Nanobody mutations at the surface of an AsnC family transcriptional regulator

The target was an AsnC family transcriptional regulator from an Acidobacteriota bacterium, possibly a single domain of the full protein. The site comprised a strand, an adjacent helical surface and a stretch near the N-terminus. All structures and binding outcomes described here were computational predictions, and none was measured experimentally.

Target sequence: MEQSLDAIAWWPLRFPEGGSMRAYVLVNVRPGKVREVVRAVSQMEGVRHADACWGVTDIFAYVETPDEKTLHELVIDKIQSLEGVDRTETHIVVE

Starting nanobody sequence: QVQLVESGGGPVEAGGSLRLSCAASGRTSGILAMAWFRQAPGKEREFLSVLSFLDGSTSIADSVKGRFTMSRDPAKITVYLQMNGLKPEDTAVYYCAASRIAYSDGYARPDRFADWGQGTQVTVSS

A model of the two together, with the target as the first chain:
């Protein structure tokens, strides 16, 4: 019974307690996948809105989750696992 | 606002080992990755290793794979670089760096890190 870096590689004091976690998740997708991915991301619990844009980053998603564990699950288990997602960047909102 | 302090550098003979430490203090909340880089005189800063806290992954540069190992203290915001089989070519200033952005495609670029330590000198004599 122990923790591995894969499952809970968390800083004991990564984030202040209290309040929800807000983040911008920037998503790049493979060619031809933008509409499918932006629609899927928009329907996920914790995603306030998502927009597909021209440019270096294909999709900007604004997310709000109750804690950091839920944020990790949303990004790693849901968004990154969608077919067509190439890479993500997660920017935590600090104010 | 965050202070990164490297230690453990110094002179060492070829074939020897050193263990570098990097302790983070101050505003450490929101750090999502910590990494080691080095810079030899007249050269660009070279990526060595990173530990990502968001996805739990580690990676190490091919140039030092098998010789260098990155680890962390489970109880505090400290990472280590174990360096074995040291060569004169490893002589450099070694830097610890931190990022508050999680990148799913990796951290092998210095511009992915906003916070840097002062560096610690490693000098490997032949």
């Amino acid at each position: 019974m122990e923790q591995s870096l894969d499952a809970i590689a968390w800083w004991p004091l990564r984030f202040p307690e209290g309040g929800s976690m807000r983040a911008y998740v920037l998503v790049n997708v493979r060619p031809g996948k933008v509409r499918e991915v932006v629609r899927a991301v928009s329907q996920m619990e914790g995603v306030r809105h998502a927009d597909a844009c021209w440019g270096v980053t294909d999709i900007f998603a604004y997310v709000e989750t109750p804690d950091e564990k839920t944020l990790h699950e949303l990004v790693i288990d849901k968004i990154q696992s969608l077919e067509g997602v190439d890479r993500t960047e997660t920017h935590i909102v600090v104010e | 606002q965050v202070q990164l302090v490297e230690s453990g550098g110094g002179p060492v003979e070829a074939g020897g080992s050193l263990r570098l430490s990097c302790a983070a203090s101050g505003r450490t909340s929101g750090i999502l990755a910590m990494a080691w880089f080095r810079q030899a005189p007249g050269k660009e800063r070279e990526f060595l290793s990173v530990l990502s806290f968001l996805d739990g992954s580690t990676s190490i540069a091919d140039s030092v794979k098998g010789r260098f190992t990155m680890s962390r203290d489970p109880a505090k915001i400290t990472v280590y670089l174990q360096m074995n089989g040291l060569k004169p070519e490893d002589t450099a200033v070694y830097y610890c760096a931190a990022s508050r952005i999680a990148y799913s495609d990796g951290y092998a670029r210095p511009d992915r890190f906003a916070d840097w330590g002062q560096g610690t000198q490693v000098t490997v004599s032949s």

Residues were numbered sequentially along each chain, without an antibody numbering scheme. In the starting model, nanobody CDR3 ran along the target strand from R87 to H91, CDR2 met target W11 and the helix bearing H72, and CDR1 lay near the target loop from W11 to P16. Every mutation was made in the nanobody, and each variant was compared with the best design up to that point, termed the reference.

1. Y103→R replaced a CDR3 tyrosine that rested against target E89. The variant ranked lower and was set aside. It could not be placed on the target with confidence. Although arginine might in principle pair with glutamate, the broad face of the tyrosine ring was probably more useful here than a positive charge.

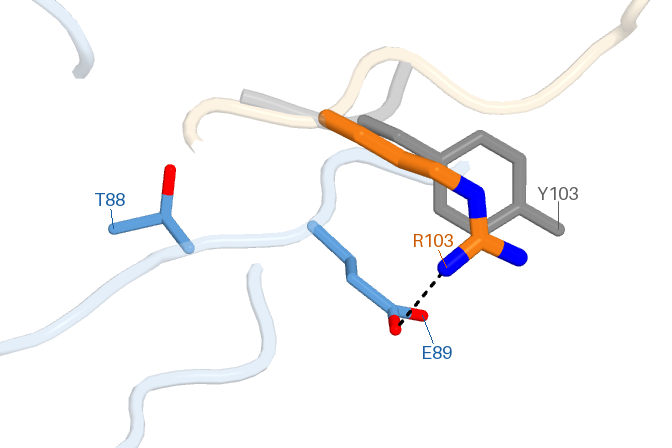
Y103→R beside target T88 and E89, with the old side chain in gray, the new one in orange and target residues in blue. The close-ups each come from a single predicted structure, whose polar contacts are dashed; the description keeps to bonds found in a majority of the models.

2. L54→Q changed the CDR2 leucine that packed against target H72. The calculation strongly disfavored this mutation, and no reliable binding geometry emerged. Target H72 lay among the nonpolar helix residues L71, V75 and I76, which suggested that a flexible, polar amide was a poor substitute for a hydrophobic side chain.

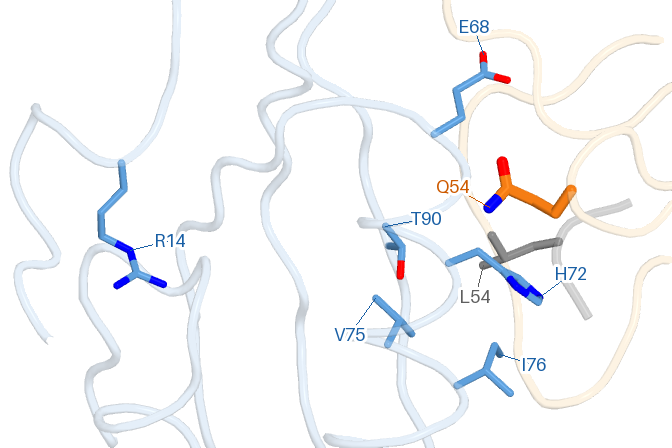
L54→Q with target R14, E68, H72, V75, I76 and T90.

3. T28→S removed a methyl group from a CDR1 residue that only grazed target W11 and L13. The ranking was essentially unchanged, and the starting design remained the reference. In a shifted pose, the serine still brushed target L13, while nanobody framework residue R72 gained packing against target W10. The methyl group appeared to contribute little.

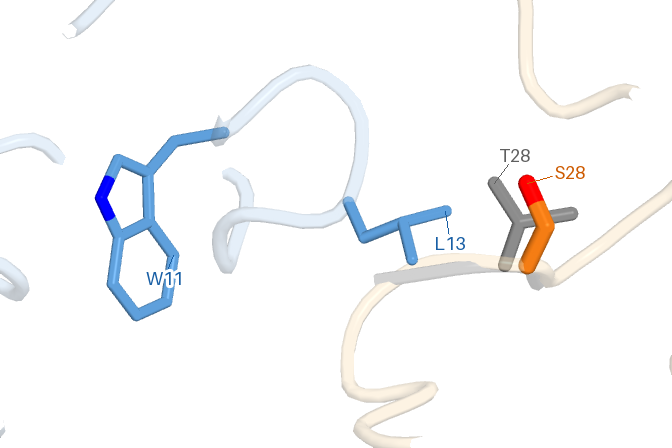
T28→S near target W11 and L13.

4. G56→D added an acidic side chain in CDR2, where the glycine had been in marginal contact with target A9. The calculation showed no clear preference, so the mutation was not retained. The aspartate made no persistent target contact, although the pose moved and nanobody S29 came to rest on target R14. A charge was presumably tolerated here because it could remain in solvent.

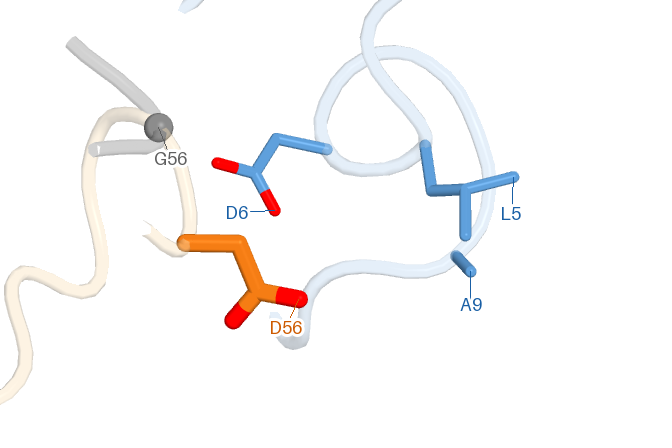
G56→D with target L5, D6 and A9.

5. S29→F introduced an aromatic ring at a CDR1 serine that lightly touched target R14, F15 and P16. This variant ranked far below the reference and yielded no dependable model of the complex. Phenylalanine might have been expected to suit the neighboring phenylalanine and proline, and the contacts offered no explanation for the result.

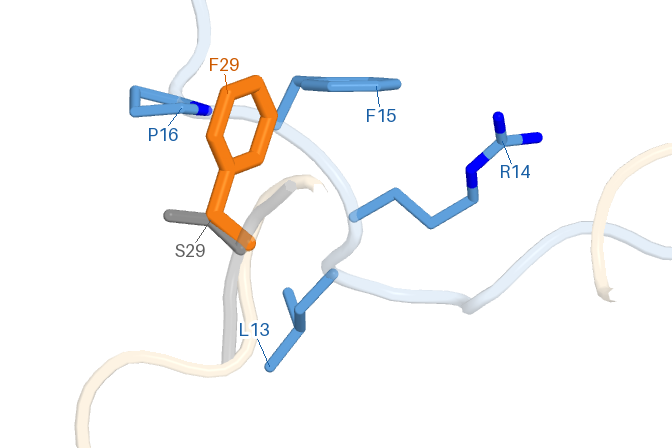
S29→F near target L13, R14, F15 and P16, with the variant superimposed on the reference pose.

6. S29→D/A102→R combined an acidic residue at the same lightly engaged CDR1 position with a basic one in CDR3, where A102 formed a backbone-to-backbone hydrogen bond with target T90. The pair was heavily disfavored, and its placement on the target was uncertain. Either new charge could have been responsible, since this variant alone could not separate their effects.

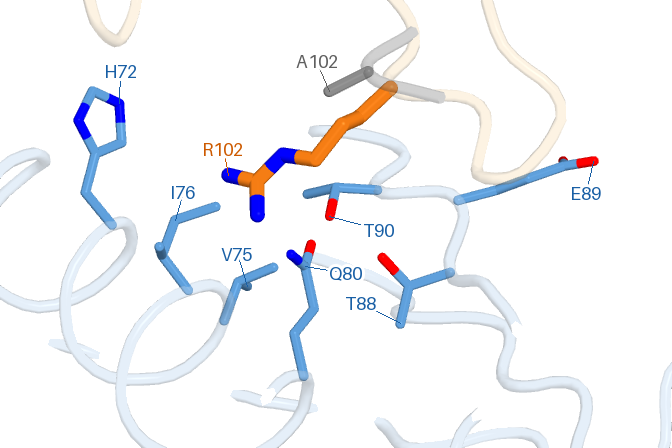
A102→R with target H72, V75, I76, Q80 and T88 to T90, with the variant superimposed on the reference pose.

7. S29→D was next made alone, again replacing the serine at the edge of target R14, F15 and P16. It ranked about level with the reference and was not carried forward. The aspartate skimmed target L13 and R14 without forming a salt bridge, and the altered pose brought nanobody framework residue I77 against target P12. This neutral result implicated A102→R, alone or in combination, in the preceding loss, perhaps because it placed a charge beside hydrophobic target V75 and I76.

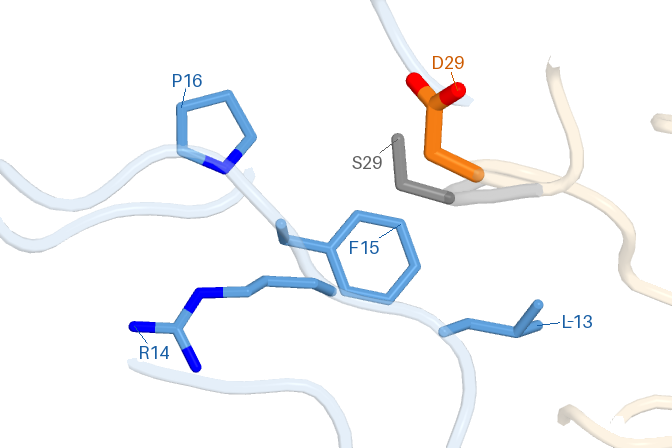
S29→D beside target L13, R14, F15 and P16.

8. D105→S replaced the CDR3 aspartate that packed against target R87 and formed a salt bridge with it. The ranking fell steeply, with no confidently predicted arrangement of the two proteins. Serine is shorter and uncharged, so the likely cause was loss of the ion pair that secured this end of CDR3 to the target strand.

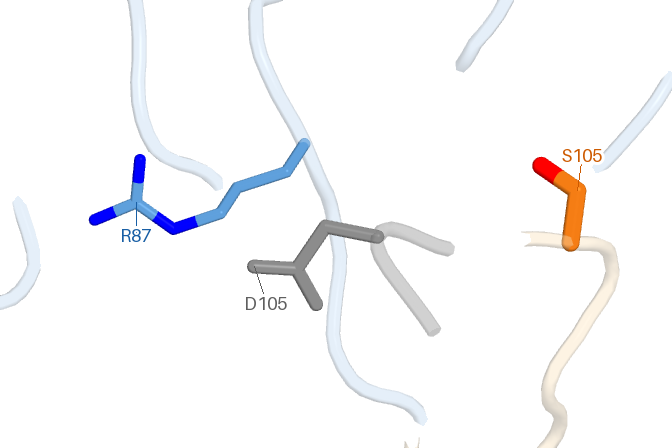
D105→S and target R87, with the variant superimposed on the reference pose.

9. S52→V/A102→Y altered a CDR2 serine with no consistent target contact and the CDR3 alanine whose backbone bonded to target T90. The calculation favored this variant, which became the reference. The pose shifted, and Y102 kept the backbone bond while packing against target V75, I76 and T90 and hydrogen bonding to target Q80. Nanobody V52 remained clear of the target. A tyrosine ring covering hydrophobic surface between the strand and helix was a plausible explanation, but neither mutation was tested alone, and an indirect effect of the valine could not be excluded.

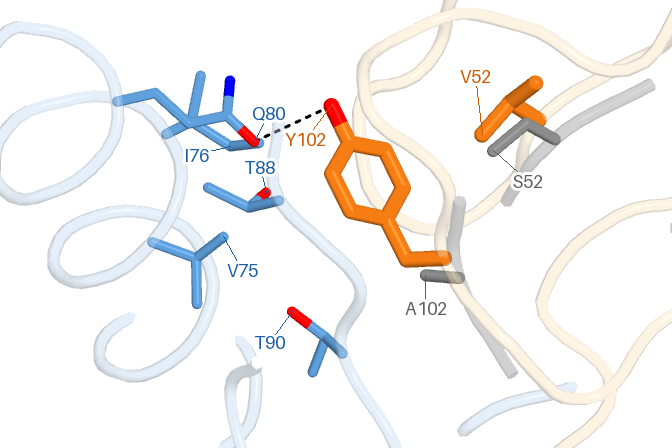
S52→V/A102→Y with target V75, I76, Q80, T88 and T90.

10. S29→W returned to the CDR1 serine, which in the current pose made only glancing contact with target P12 and R14. The variant ranked higher and was adopted as the reference. The tryptophan packed against target R14, F15 and V94, and nanobody L54 gained a backbone hydrogen bond to target H72. The indole may have helped by spanning the target's N-terminal loop and its C-terminal end. Aromatic character alone was not a sufficient explanation, given the earlier result with phenylalanine, although that mutation had been made before S52→V/A102→Y changed the pose.

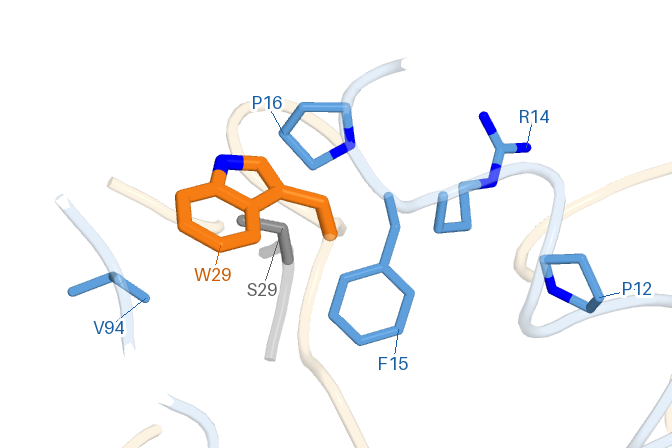
S29→W with target P12, R14, F15, P16 and V94.

11. S104→H changed a CDR3 serine that lay against target T88 and hydrogen bonded to its backbone through both main chain and side chain. The mutation was strongly disfavored and was discarded. No trustworthy pose was obtained. Where two backbones pair closely, a small hydroxyl can add a hydrogen bond without forcing them apart, and the bulkier imidazole probably could not reproduce that geometry.

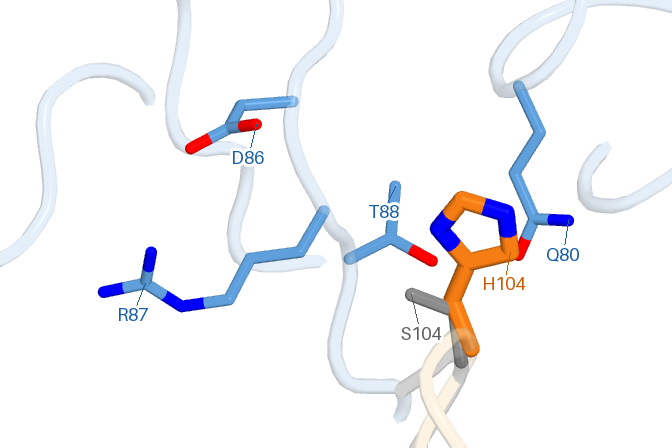
S104→H with target Q80, D86, R87 and T88.

12. L54→W enlarged the CDR2 leucine that now both packed against target H72 and bonded to it through the backbone. This variant ranked above the reference and replaced it. W54 preserved those interactions, extended its packing to target W11, L71, V75, I76 and T90, and hydrogen bonded to target E68. Elsewhere, nanobody I31 and I77 gained contact with target L13, and the salt bridge from nanobody D105 to target R87, which had lapsed in the preceding reference, returned. Nanobody D55 lost its packing on target I76, and nanobody Y102 its hydrogen bond to target Q80. The indole appeared to fill a hydrophobic hollow more completely than leucine while offering its NH to a glutamate at the rim. This reading also fitted the result with glutamine, which offered polarity without the broad nonpolar surface.

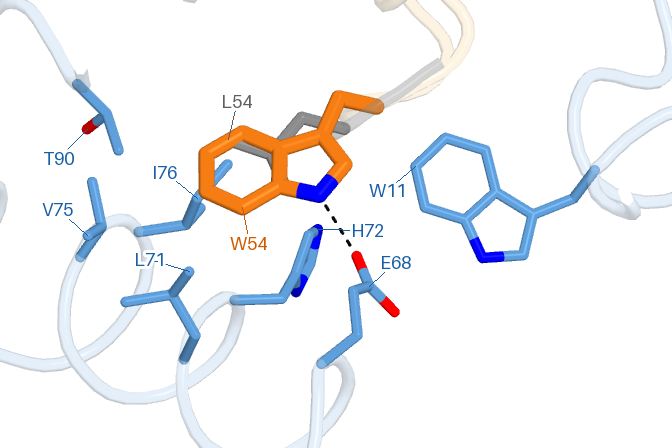
L54→W with target W11, E68, L71, H72, V75, I76 and T90.

13. T58→M/R100→S changed a CDR2 threonine that had no sustained target contact and a CDR3 arginine that just reached target T90. The pair ranked lower and was not kept. M58 did not engage the target and S100 remained marginal, but packing was lost between nanobody I31 and target L13, and between nanobody F53 and target W11. An indirect change in the binding loops was possible, though it could not be assigned to either mutation.

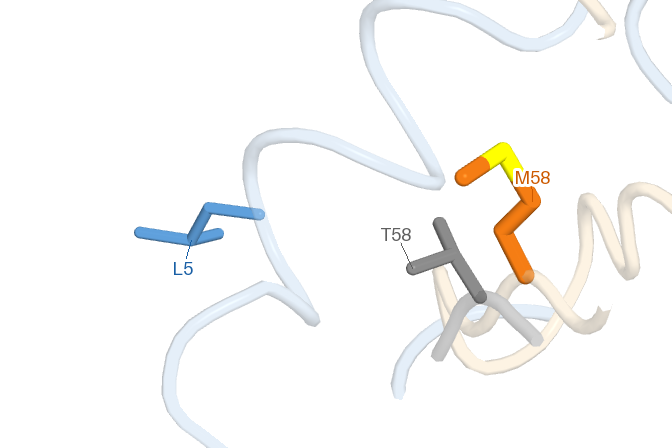
T58→M with target L5.

14. I101→E substituted an acid for the CDR3 isoleucine that packed against target H91. The calculation placed this variant far below the reference and could not position it reliably. Glutamate can interact with histidine, but here it probably removed useful nonpolar packing and incurred the cost of partly burying a charge.

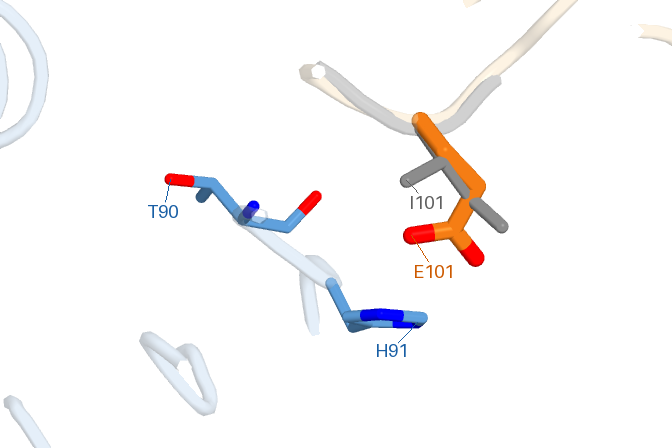
I101→E with target T90 and H91, with the variant superimposed on the reference pose.

15. W29→V reduced the CDR1 tryptophan, which by this stage rested on target F15, P16 and V94. The change was neither clearly favored nor disfavored, and the reference kept W29. Valine made only slight contact with target R14 and F15. Target W11 lost its contact with nanobody L32 but gained packing from nanobody R72 and I77. This redistribution may have compensated for the smaller side chain, or the tryptophan at position 29 may have mattered less once W54 was present.

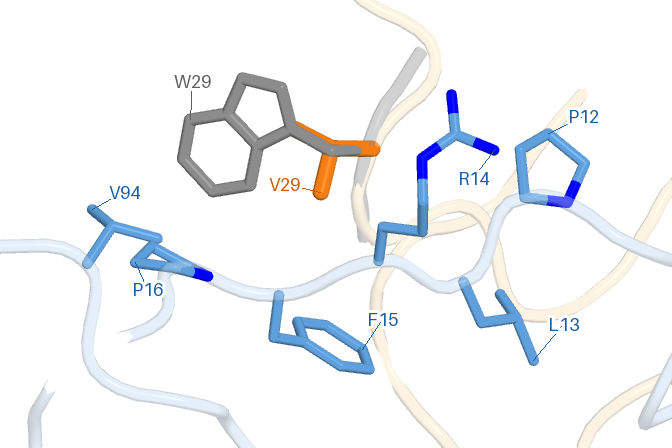
W29→V with target P12 to P16 and V94.

16. D105→S was repeated in the current reference, where the aspartate again packed against target R87 and formed a salt bridge with it. The variant ranked much lower and was rejected. The serine had no stable target contact, the pose shifted, and nanobody I31, F53 and I77 all lost their packing on target L13. The added aromatic residues thus did not make up for the missing ion pair, which seemed to help orient the whole nanobody.

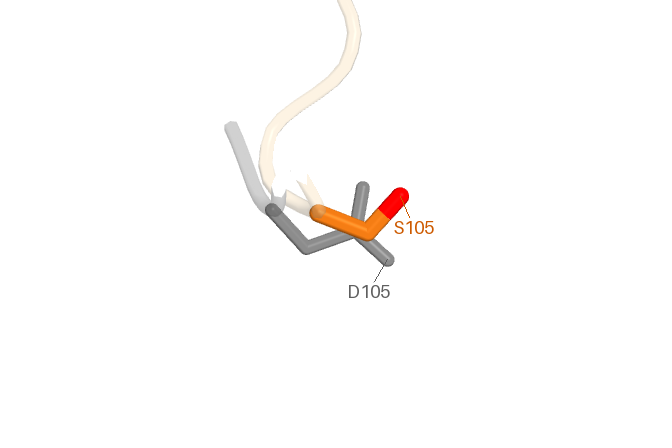
D105→S, with the reference nanobody superimposed on the variant's pose and no target residues drawn.

The best design overall was variant 12, which carried S29→W/S52→V/L54→W/A102→Y. It ranked far above the starting nanobody, and its interface was predicted with confidence.

Final nanobody sequence: QVQLVESGGGPVEAGGSLRLSCAASGRTWGILAMAWFRQAPGKEREFLSVLVFWDGSTSIADSVKGRFTMSRDPAKITVYLQMNGLKPEDTAVYYCAASRIYYSDGYARPDRFADWGQGTQVTVSS

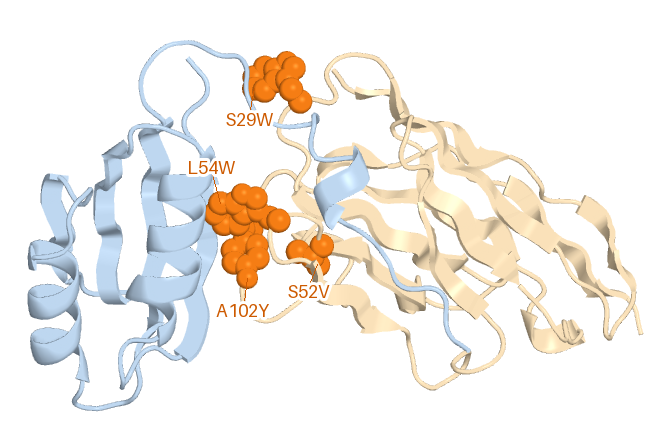
The final complex, with the target in pale blue, the nanobody in pale orange and side chains that differ from the start as orange spheres.

Taken together, the predictions favored a binder that paired closely with the target strand and covered the adjacent hydrophobic helix. Along the strand, they favored nonpolar I101 against target H91, aromatic Y103 against target E89, small hydroxyl-bearing S104 at target T88, and acidic D105 opposite target R87. On the helix they favored W54, whose ring packed around target L71, H72, V75 and I76 and donated a hydrogen bond to target E68. Nanobody Y102 linked the two surfaces by bonding to the backbone of target T90 and covering target V75 and I76, although its benefit was seen only together with V52.

The N-terminal stretch of the target was met largely by hydrophobic nanobody residues, with I31, L32, F53 and I77 distributed over target W10, W11 and L13, and the backbone of nanobody G30 bonded to that of target L13. Position 29 depended on context, since tryptophan was favored when introduced but valine later served about as well. The predictions argued against glutamine at nanobody position 54, glutamate at 101, arginine at 103 and probably at 102, histidine at 104, and loss of the negative charge at 105.